Reshaping an antibody against a Flavobacterium nucleotidyltransferase domain

The target is a nucleotidyltransferase domain-containing protein from Flavobacterium sp. Its site spans helices, strands and loops, mixing acidic side chains with lysines and a hydrophobic patch.

Target sequence: MYTIKKLHTHIQNFLSELEVNNFVISRVVLFGSYAKGGVHENSDIDLAIWLKNYTDQQQDFLSKISAKFYPINAKFYDANETEEEDPFVGIIEQTGKELPIENIKKTTLWT

Starting antibody Fv: VH: EVQLVESGGGLVQPGKSLKLSCEASGFTFSKIGMHWVRQAPGRGLESVAYISKDGSYTKYADAVKGRFTVSRDNAKNLLFLQMNILKSEDTAMYYCARHGKSGAYWGQGTMVTVSS VL: DIQMTQSPSSLPASLGDRVTINCQASQDLNKDVNWYQQKPGKAPKLLIYYPDYLFDGVPSRFSGSGSGRDSSFTISSLESEDIGSYYCQQSNLLPYTFGPGTKLEIK

Here is the predicted structure of the unmutated complex.
Amino acid sequence: MYTIKKLHTHIQNFLSELEVNNFVISRVVLFGSYAKGGVHENSDIDLAIWLKNYTDQQQDFLSKISAKFYPINAKFYDANETEEEDPFVGIIEQTGKELPIENIKKTTLWT
Amino acid sequence: EVQLVESGGGLVQPGKSLKLSCEASGFTFSKIGMHWVRQAPGRGLESVAYISKDGSYTKYADAVKGRFTVSRDNAKNLLFLQMNILKSEDTAMYYCARHGKSGAYWGQGTMVTVSS
Amino acid sequence: DIQMTQSPSSLPASLGDRVTINCQASQDLNKDVNWYQQKPGKAPKLLIYYPDYLFDGVPSRFSGSGSGRDSSFTISSLESEDIGSYYCQQSNLLPYTFGPGTKLEIK
């Protein structure tokens, strides 16, 4: 279970790792229990991430990066796609909290 | 309004080849990856092949690797499965399905029977 | 490839019963789990995704749960129209693999 400070720091470390691997992040939405409440000891950190340079052939690589950042569960979407095929995106947008990218990319969300 | 229609199934002898087609409509085909999934009579669902939206990336099940080739023609909204060196265990209903983490769009299938 | 197991393989049940089907993966699925219903002679239909979300038009008697390598699917009160086969599927890593299926029969 993550405190707010630890949550934001862990998310920033993950997003930094994506950028080190040349992914261009367009949008990040926090969803699930950390966004809507009901956090417990084993709660995952659920993130939806839109990438400007997303390709299907990178799915396995993105999954391997994400596995290094337990308990983050990351969903990756193509930021350039106008027709989203995943019905879950609507739920994410209705129930999630948009994370401002500029605040995440700075040193920490809390200093 | 999303429609996927498979064709090209039939009876074929072992060792022979067959090419399946899937015609897509109701969405922008060139922006979405595609799957082939099969089901032997009385058996479970089995992934066969995946192809990315631009065709640059493919993935195959071990049982068909080296024998089957997935391809697409984005100008014609067509997905293909070239099946070579067919075996009796390839006998199945073959579905095309639209790619997605939560795949909701499937064709009705085309039957392939491999028998001497 | 991610291996999926599913239990039971066959499930006879009575109308009104609570039915549970379990699925296990060879590795953590990052909640990328779908559940499908298949009627004889028909393509599979998506029921549940991201283990606990219902697809549009799916009755509320269907539910799912899961984390890590384990997920489950439940029908709270079995109806005659629920006869068919049920499959879990992982969508974490290509190829997206299926469980072997559960044949649900009403007695």

Every structure and outcome here is a model's prediction, not an experimental result. Binder residues carry VH or VL, and all others are the target's. Numbering is sequential along each chain. Each round mutates the baseline, the best design so far.

Q: How does VH Lys101→His compare with the starting design in affinity?

A: It is predicted to outperform it by far and becomes the baseline. In CDR-H3, the lysine only grazes Asp86, whereas histidine rests against Lys75, plausibly because a mostly neutral ring suits a positive neighbour. The backbone of VL Asn92 gains a hydrogen bond to Ser63, although VH Ser102 and VL Asn30 lose hydrogen bonds.

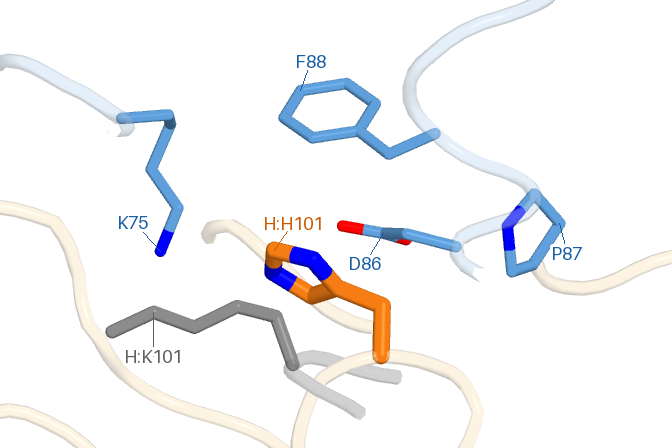
VH Lys101→His near Lys75 and Asp86, with the old side chain gray, the new one orange and target residues blue. Dashes in these pictures mark polar contacts in a single prediction; the description keeps to bonds found in a majority of the models.

Q: Judge VL Asn30→Gln: does binding drop?

A: No, predicted binding climbs, and the mutation is kept. This CDR-L1 residue leaves Asn73 to lie against Ser66 and Ala67, hydrogen bonding to the Ala67 backbone. The extra methylene probably lets the amide reach that helix.

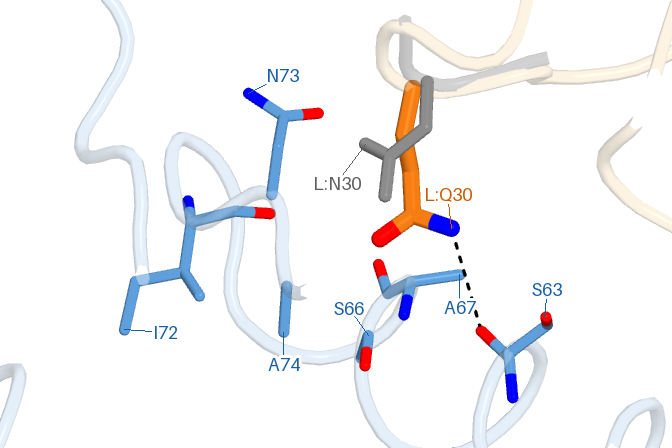
VL Asn30→Gln with Ser66, Ala67 and Asn73.

Q: If you try VH Ile32→Phe with VH Ser102→Thr, what do you anticipate?

A: A predicted improvement, so both carry forward. Phenylalanine keeps the CDR-H1 contact with Glu85, while threonine settles against Pro87, which serine only brushes. VH His101 gains a hydrogen bond to Lys75. Threonine's methyl may suit the proline ring, but neither mutation is tested alone.

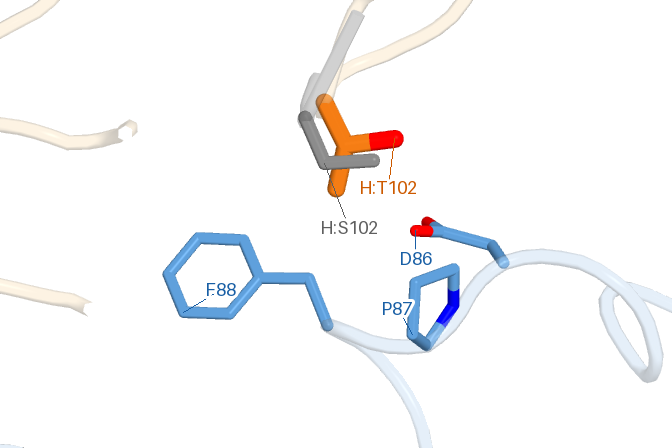
VH Ser102→Thr with Asp86, Pro87 and Phe88.

Q: What's the outcome of VH Tyr57→Leu with VL Tyr53→Asn?

A: A large reduction in predicted binding, so the baseline stands. Leucine still meets Gln57, but asparagine in CDR-L2 scarcely reaches Phe88 and Ile91, where the tyrosine lies. Uncovering this hydrophobic patch is a likely cost, though either mutation could contribute.

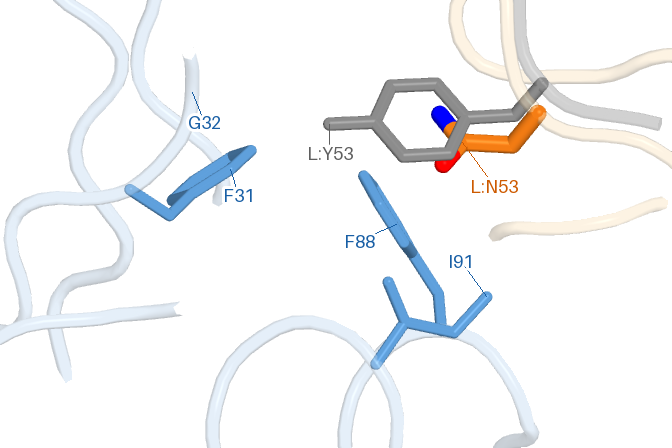
VL Tyr53→Asn with Phe88 and Ile91.

Q: How does VH Thr102→Tyr with VL Tyr49→His compare with the baseline?

A: Its modelled affinity falls far short. The new tyrosine contacts Phe88 in place of Pro87, and the framework histidine retains contact with Phe88. VH Arg98 loses its hydrogen bond to the Glu85 backbone. Added bulk may displace CDR-H3, but the two effects cannot be separated.

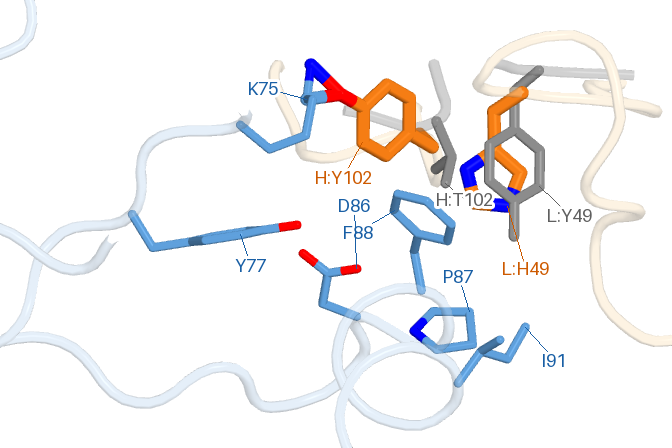
VH Thr102→Tyr and VL Tyr49→His with Pro87 and Phe88.

Q: Judge VH Lys53→Gln with VL Gln30→Met: does binding drop?

A: Yes, predicted binding drops. In CDR-H2, glutamine hydrogen bonds to Asp56 but gives up lysine's salt bridges to Asp78 and Glu81. Methionine touches Ser63 and Ser66, losing the Ala67 contact and the baseline's hydrogen bond to the Ser63 backbone. Either loss of polar pairing could matter.

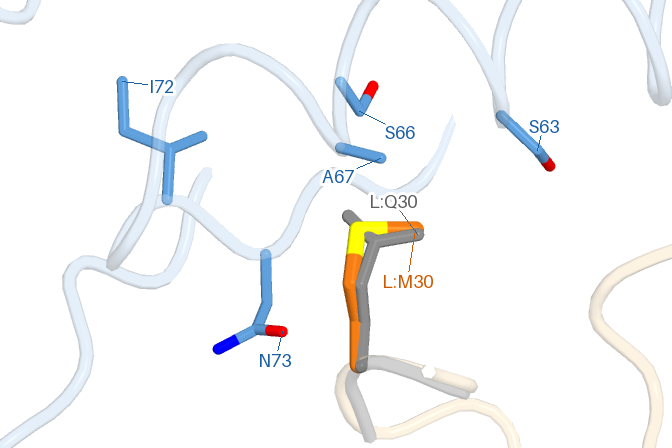
VL Gln30→Met with Ser63, Ser66 and Ala67.

Q: What would you anticipate from VL Asn92→Ser?

A: A decline in computed binding. Both CDR-L3 residues bond to Ser63 through their backbone, so the local contact does not explain it. Elsewhere, VH Lys53 loses its packing against Asp56, and VL Lys31 its backbone hydrogen bond to Asn73.

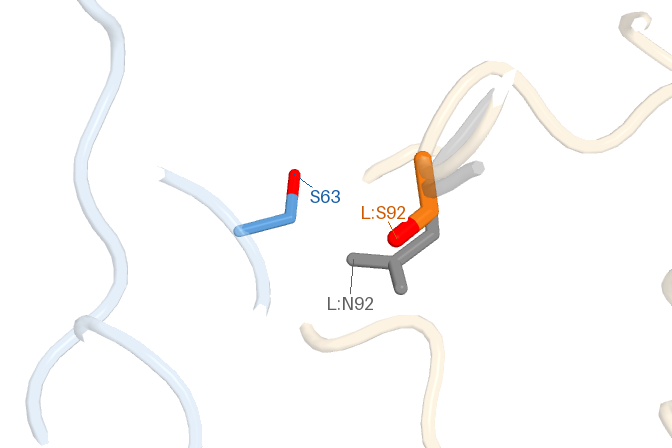
VL Asn92→Ser with Ser63.

Q: What's the binding outcome of VH Tyr105→Arg?

A: A predicted reduction. Tyrosine only skims Pro87, and arginine finds no lasting contact. VH Arg98 loses its bond to Glu85, and VH His101 trades its side-chain hold on Lys75 for a backbone hydrogen bond. The aromatic ring may help shape CDR-H3.

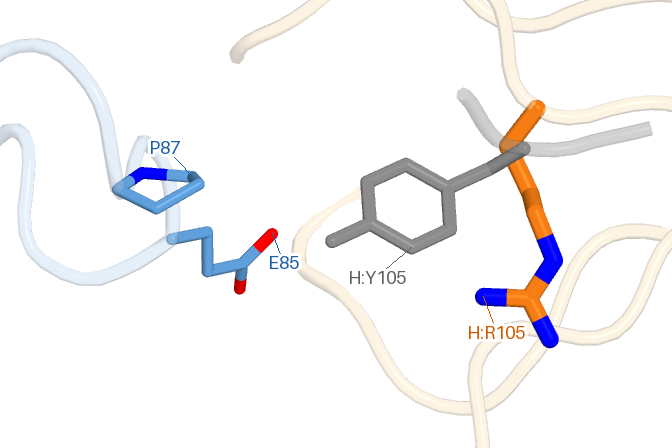
VH Tyr105→Arg with Glu85 and Pro87.

Q: How does VH Ser52→Phe measure up to the baseline?

A: It falls far short in predicted affinity. The ring touches Thr55 as well as serine's partner Asp56, but neighbouring VH Lys53 loses its packing and backbone hydrogen bond to Asp56. A large side chain seems to crowd this part of CDR-H2.

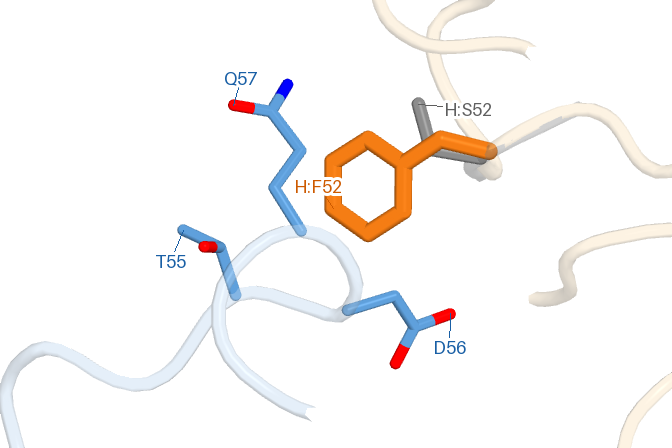
VH Ser52→Phe with Thr55 and Asp56.

Q: Judge VH Phe27→Asn with VH Tyr50→Arg: does binding drop?

A: Yes, modelled binding drops steeply. Phenylalanine's faint contact with Glu85 and tyrosine's hydrogen bond to Gln59 vanish, and neither replacement engages the target steadily. VH His99 also loses its bond to Gln59. Nearby acids do not guarantee arginine a salt bridge, and removing phenylalanine may also unsettle CDR-H1.

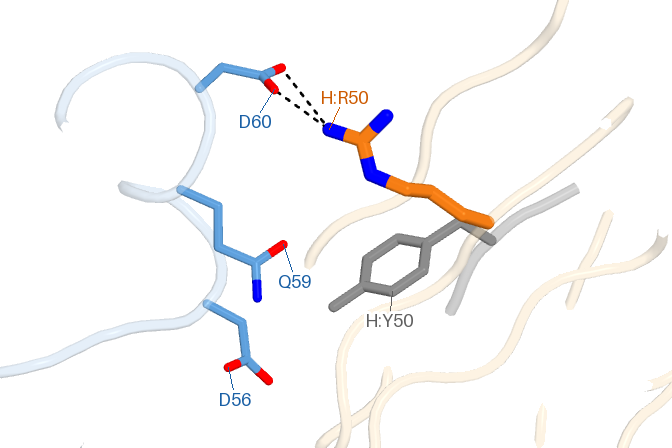
VH Tyr50→Arg with Asp56, Gln59 and Asp60.

Q: If you try VH His99→Gly, what do you expect?

A: A predicted decline. Histidine hydrogen bonds to Gln59, while glycine has no side chain to offer. VH Arg98 also lets go of the Glu85 backbone, perhaps because glycine loosens CDR-H3.

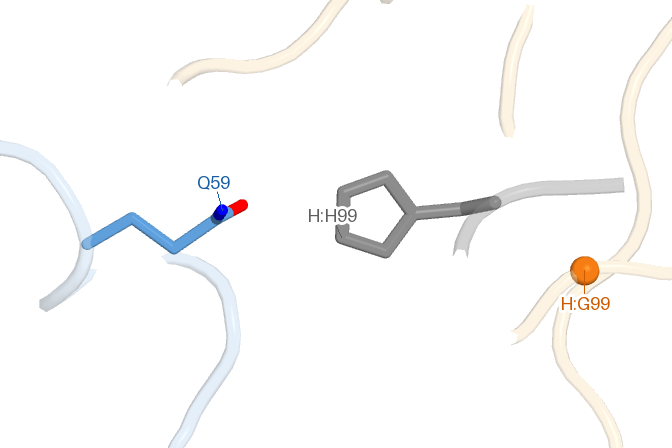
VH His99→Gly with Gln59.

Q: What comes of VH Thr102→Lys with VL Leu94→Tyr?

A: A large reduction in computed binding. Lysine leaves Pro87 for Glu85, Asp86 and a salt bridge with Glu83. Tyrosine keeps the backbone bond to Asp60 and adds a hydrogen bond to Gln59. Meanwhile, VH Tyr50 switches from Gln59 to Asp56, and VH Lys53 loses its hold on Asp56. The new contacts may displace better ones.

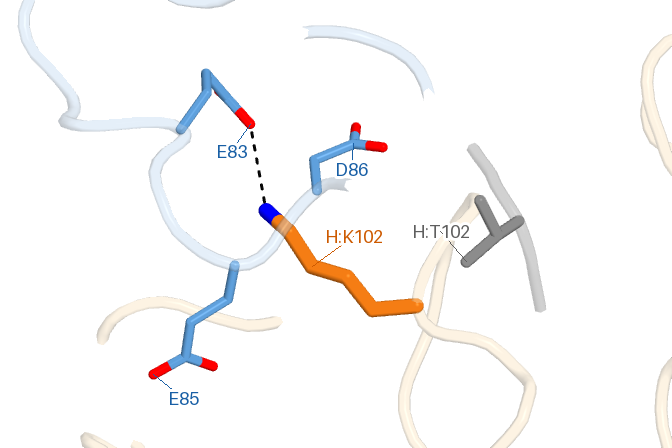
VH Thr102→Lys with Glu83, Glu85 and Asp86, the old binder overlaid on the new pose.

Q: How does VL Tyr50→Arg compare with the baseline?

A: Its predicted affinity is far lower. This CDR-L2 tyrosine nestles among Phe31, Asp46, Lys75 and Phe88 and hydrogen bonds to Asp46. Arginine retains only Lys75 and Phe88, placing its positive charge beside the lysine's. Repulsion probably compounds the lost fit, and VH His101 loses hydrogen bonds to Lys75 and Phe76.

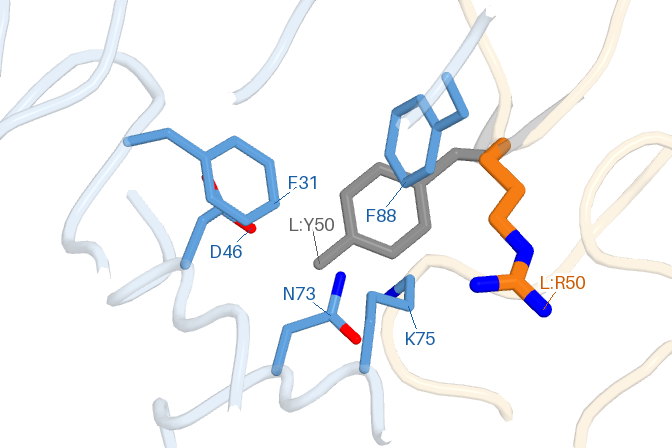
VL Tyr50→Arg with Phe31, Asp46, Lys75 and Phe88.

Q: Judge VH Tyr105→Trp: does binding drop?

A: No, predicted binding holds about steady, and the baseline stays. Tryptophan brushes Asp86 and Pro87, much as tyrosine brushes Pro87. Set against arginine's result, this suggests that an aromatic ring is what counts here.

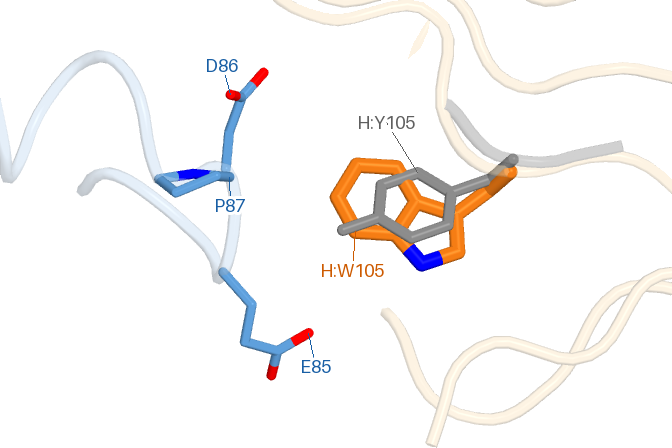
VH Tyr105→Trp with Asp86 and Pro87.

Q: What would you anticipate from VH Tyr50→Phe with VL Leu94→Thr?

A: A predicted improvement, and both are kept. Phenylalanine gives up the hydrogen bond to Gln59 and leans on Asp56, while VL Tyr96 picks up Gln59. Threonine keeps the backbone bond to Asp60 and adds packing and a side-chain hydrogen bond there. A small hydroxyl donor plausibly suits that acid, though the credit belongs to the pair.

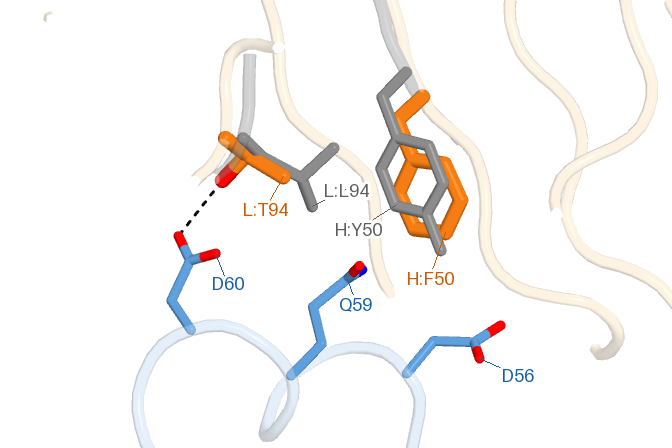
VL Leu94→Thr and VH Tyr50→Phe with Asp56, Gln59 and Asp60.

The best design carries VH Phe32, VH Phe50, VH His101, VH Thr102, VL Gln30 and VL Thr94. It is predicted to bind far better than the start, with a confidently modelled interface.

Final sequence: VH: EVQLVESGGGLVQPGKSLKLSCEASGFTFSKFGMHWVRQAPGRGLESVAFISKDGSYTKYADAVKGRFTVSRDNAKNLLFLQMNILKSEDTAMYYCARHGHTGAYWGQGTMVTVSS VL: DIQMTQSPSSLPASLGDRVTINCQASQDLQKDVNWYQQKPGKAPKLLIYYPDYLFDGVPSRFSGSGSGRDSSFTISSLESEDIGSYYCQQSNLTPYTFGPGTKLEIK

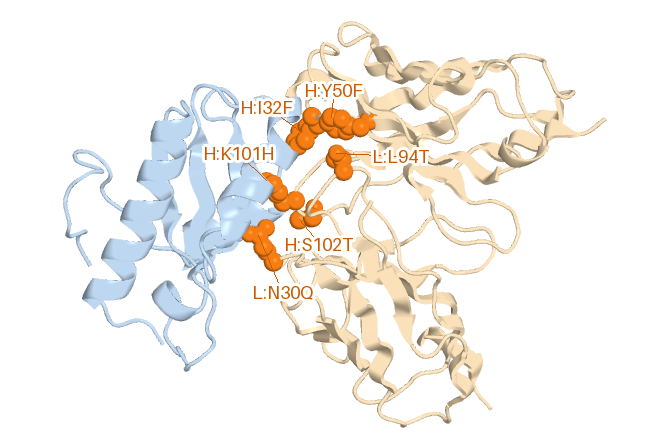
The final complex, with the target pale blue, the binder pale orange and mutated side chains as orange spheres.

Around Lys75, the predictions favor histidine at VH 101 and tyrosine at VL 50, alongside a salt bridge from VL Asp32. Tyrosines at VL 49 and VL 53 cover the patch around Phe88. On the helix, they favor glutamine at VL 30 and asparagine at VL 92, with VH Lys53 bridging to Asp78 on a strand. Threonine at VL 94 with phenylalanine at VH 50, and threonine at VH 102 with phenylalanine at VH 32, are favored as pairs.

The predictions also favor keeping VH 52 small, VH 99 as histidine and VH 105 aromatic. They argue against arginine beside Lys75 and, from paired mutations only, against bulky residues at VH 102 or stripping aromatic cover from Phe88 and Ile91.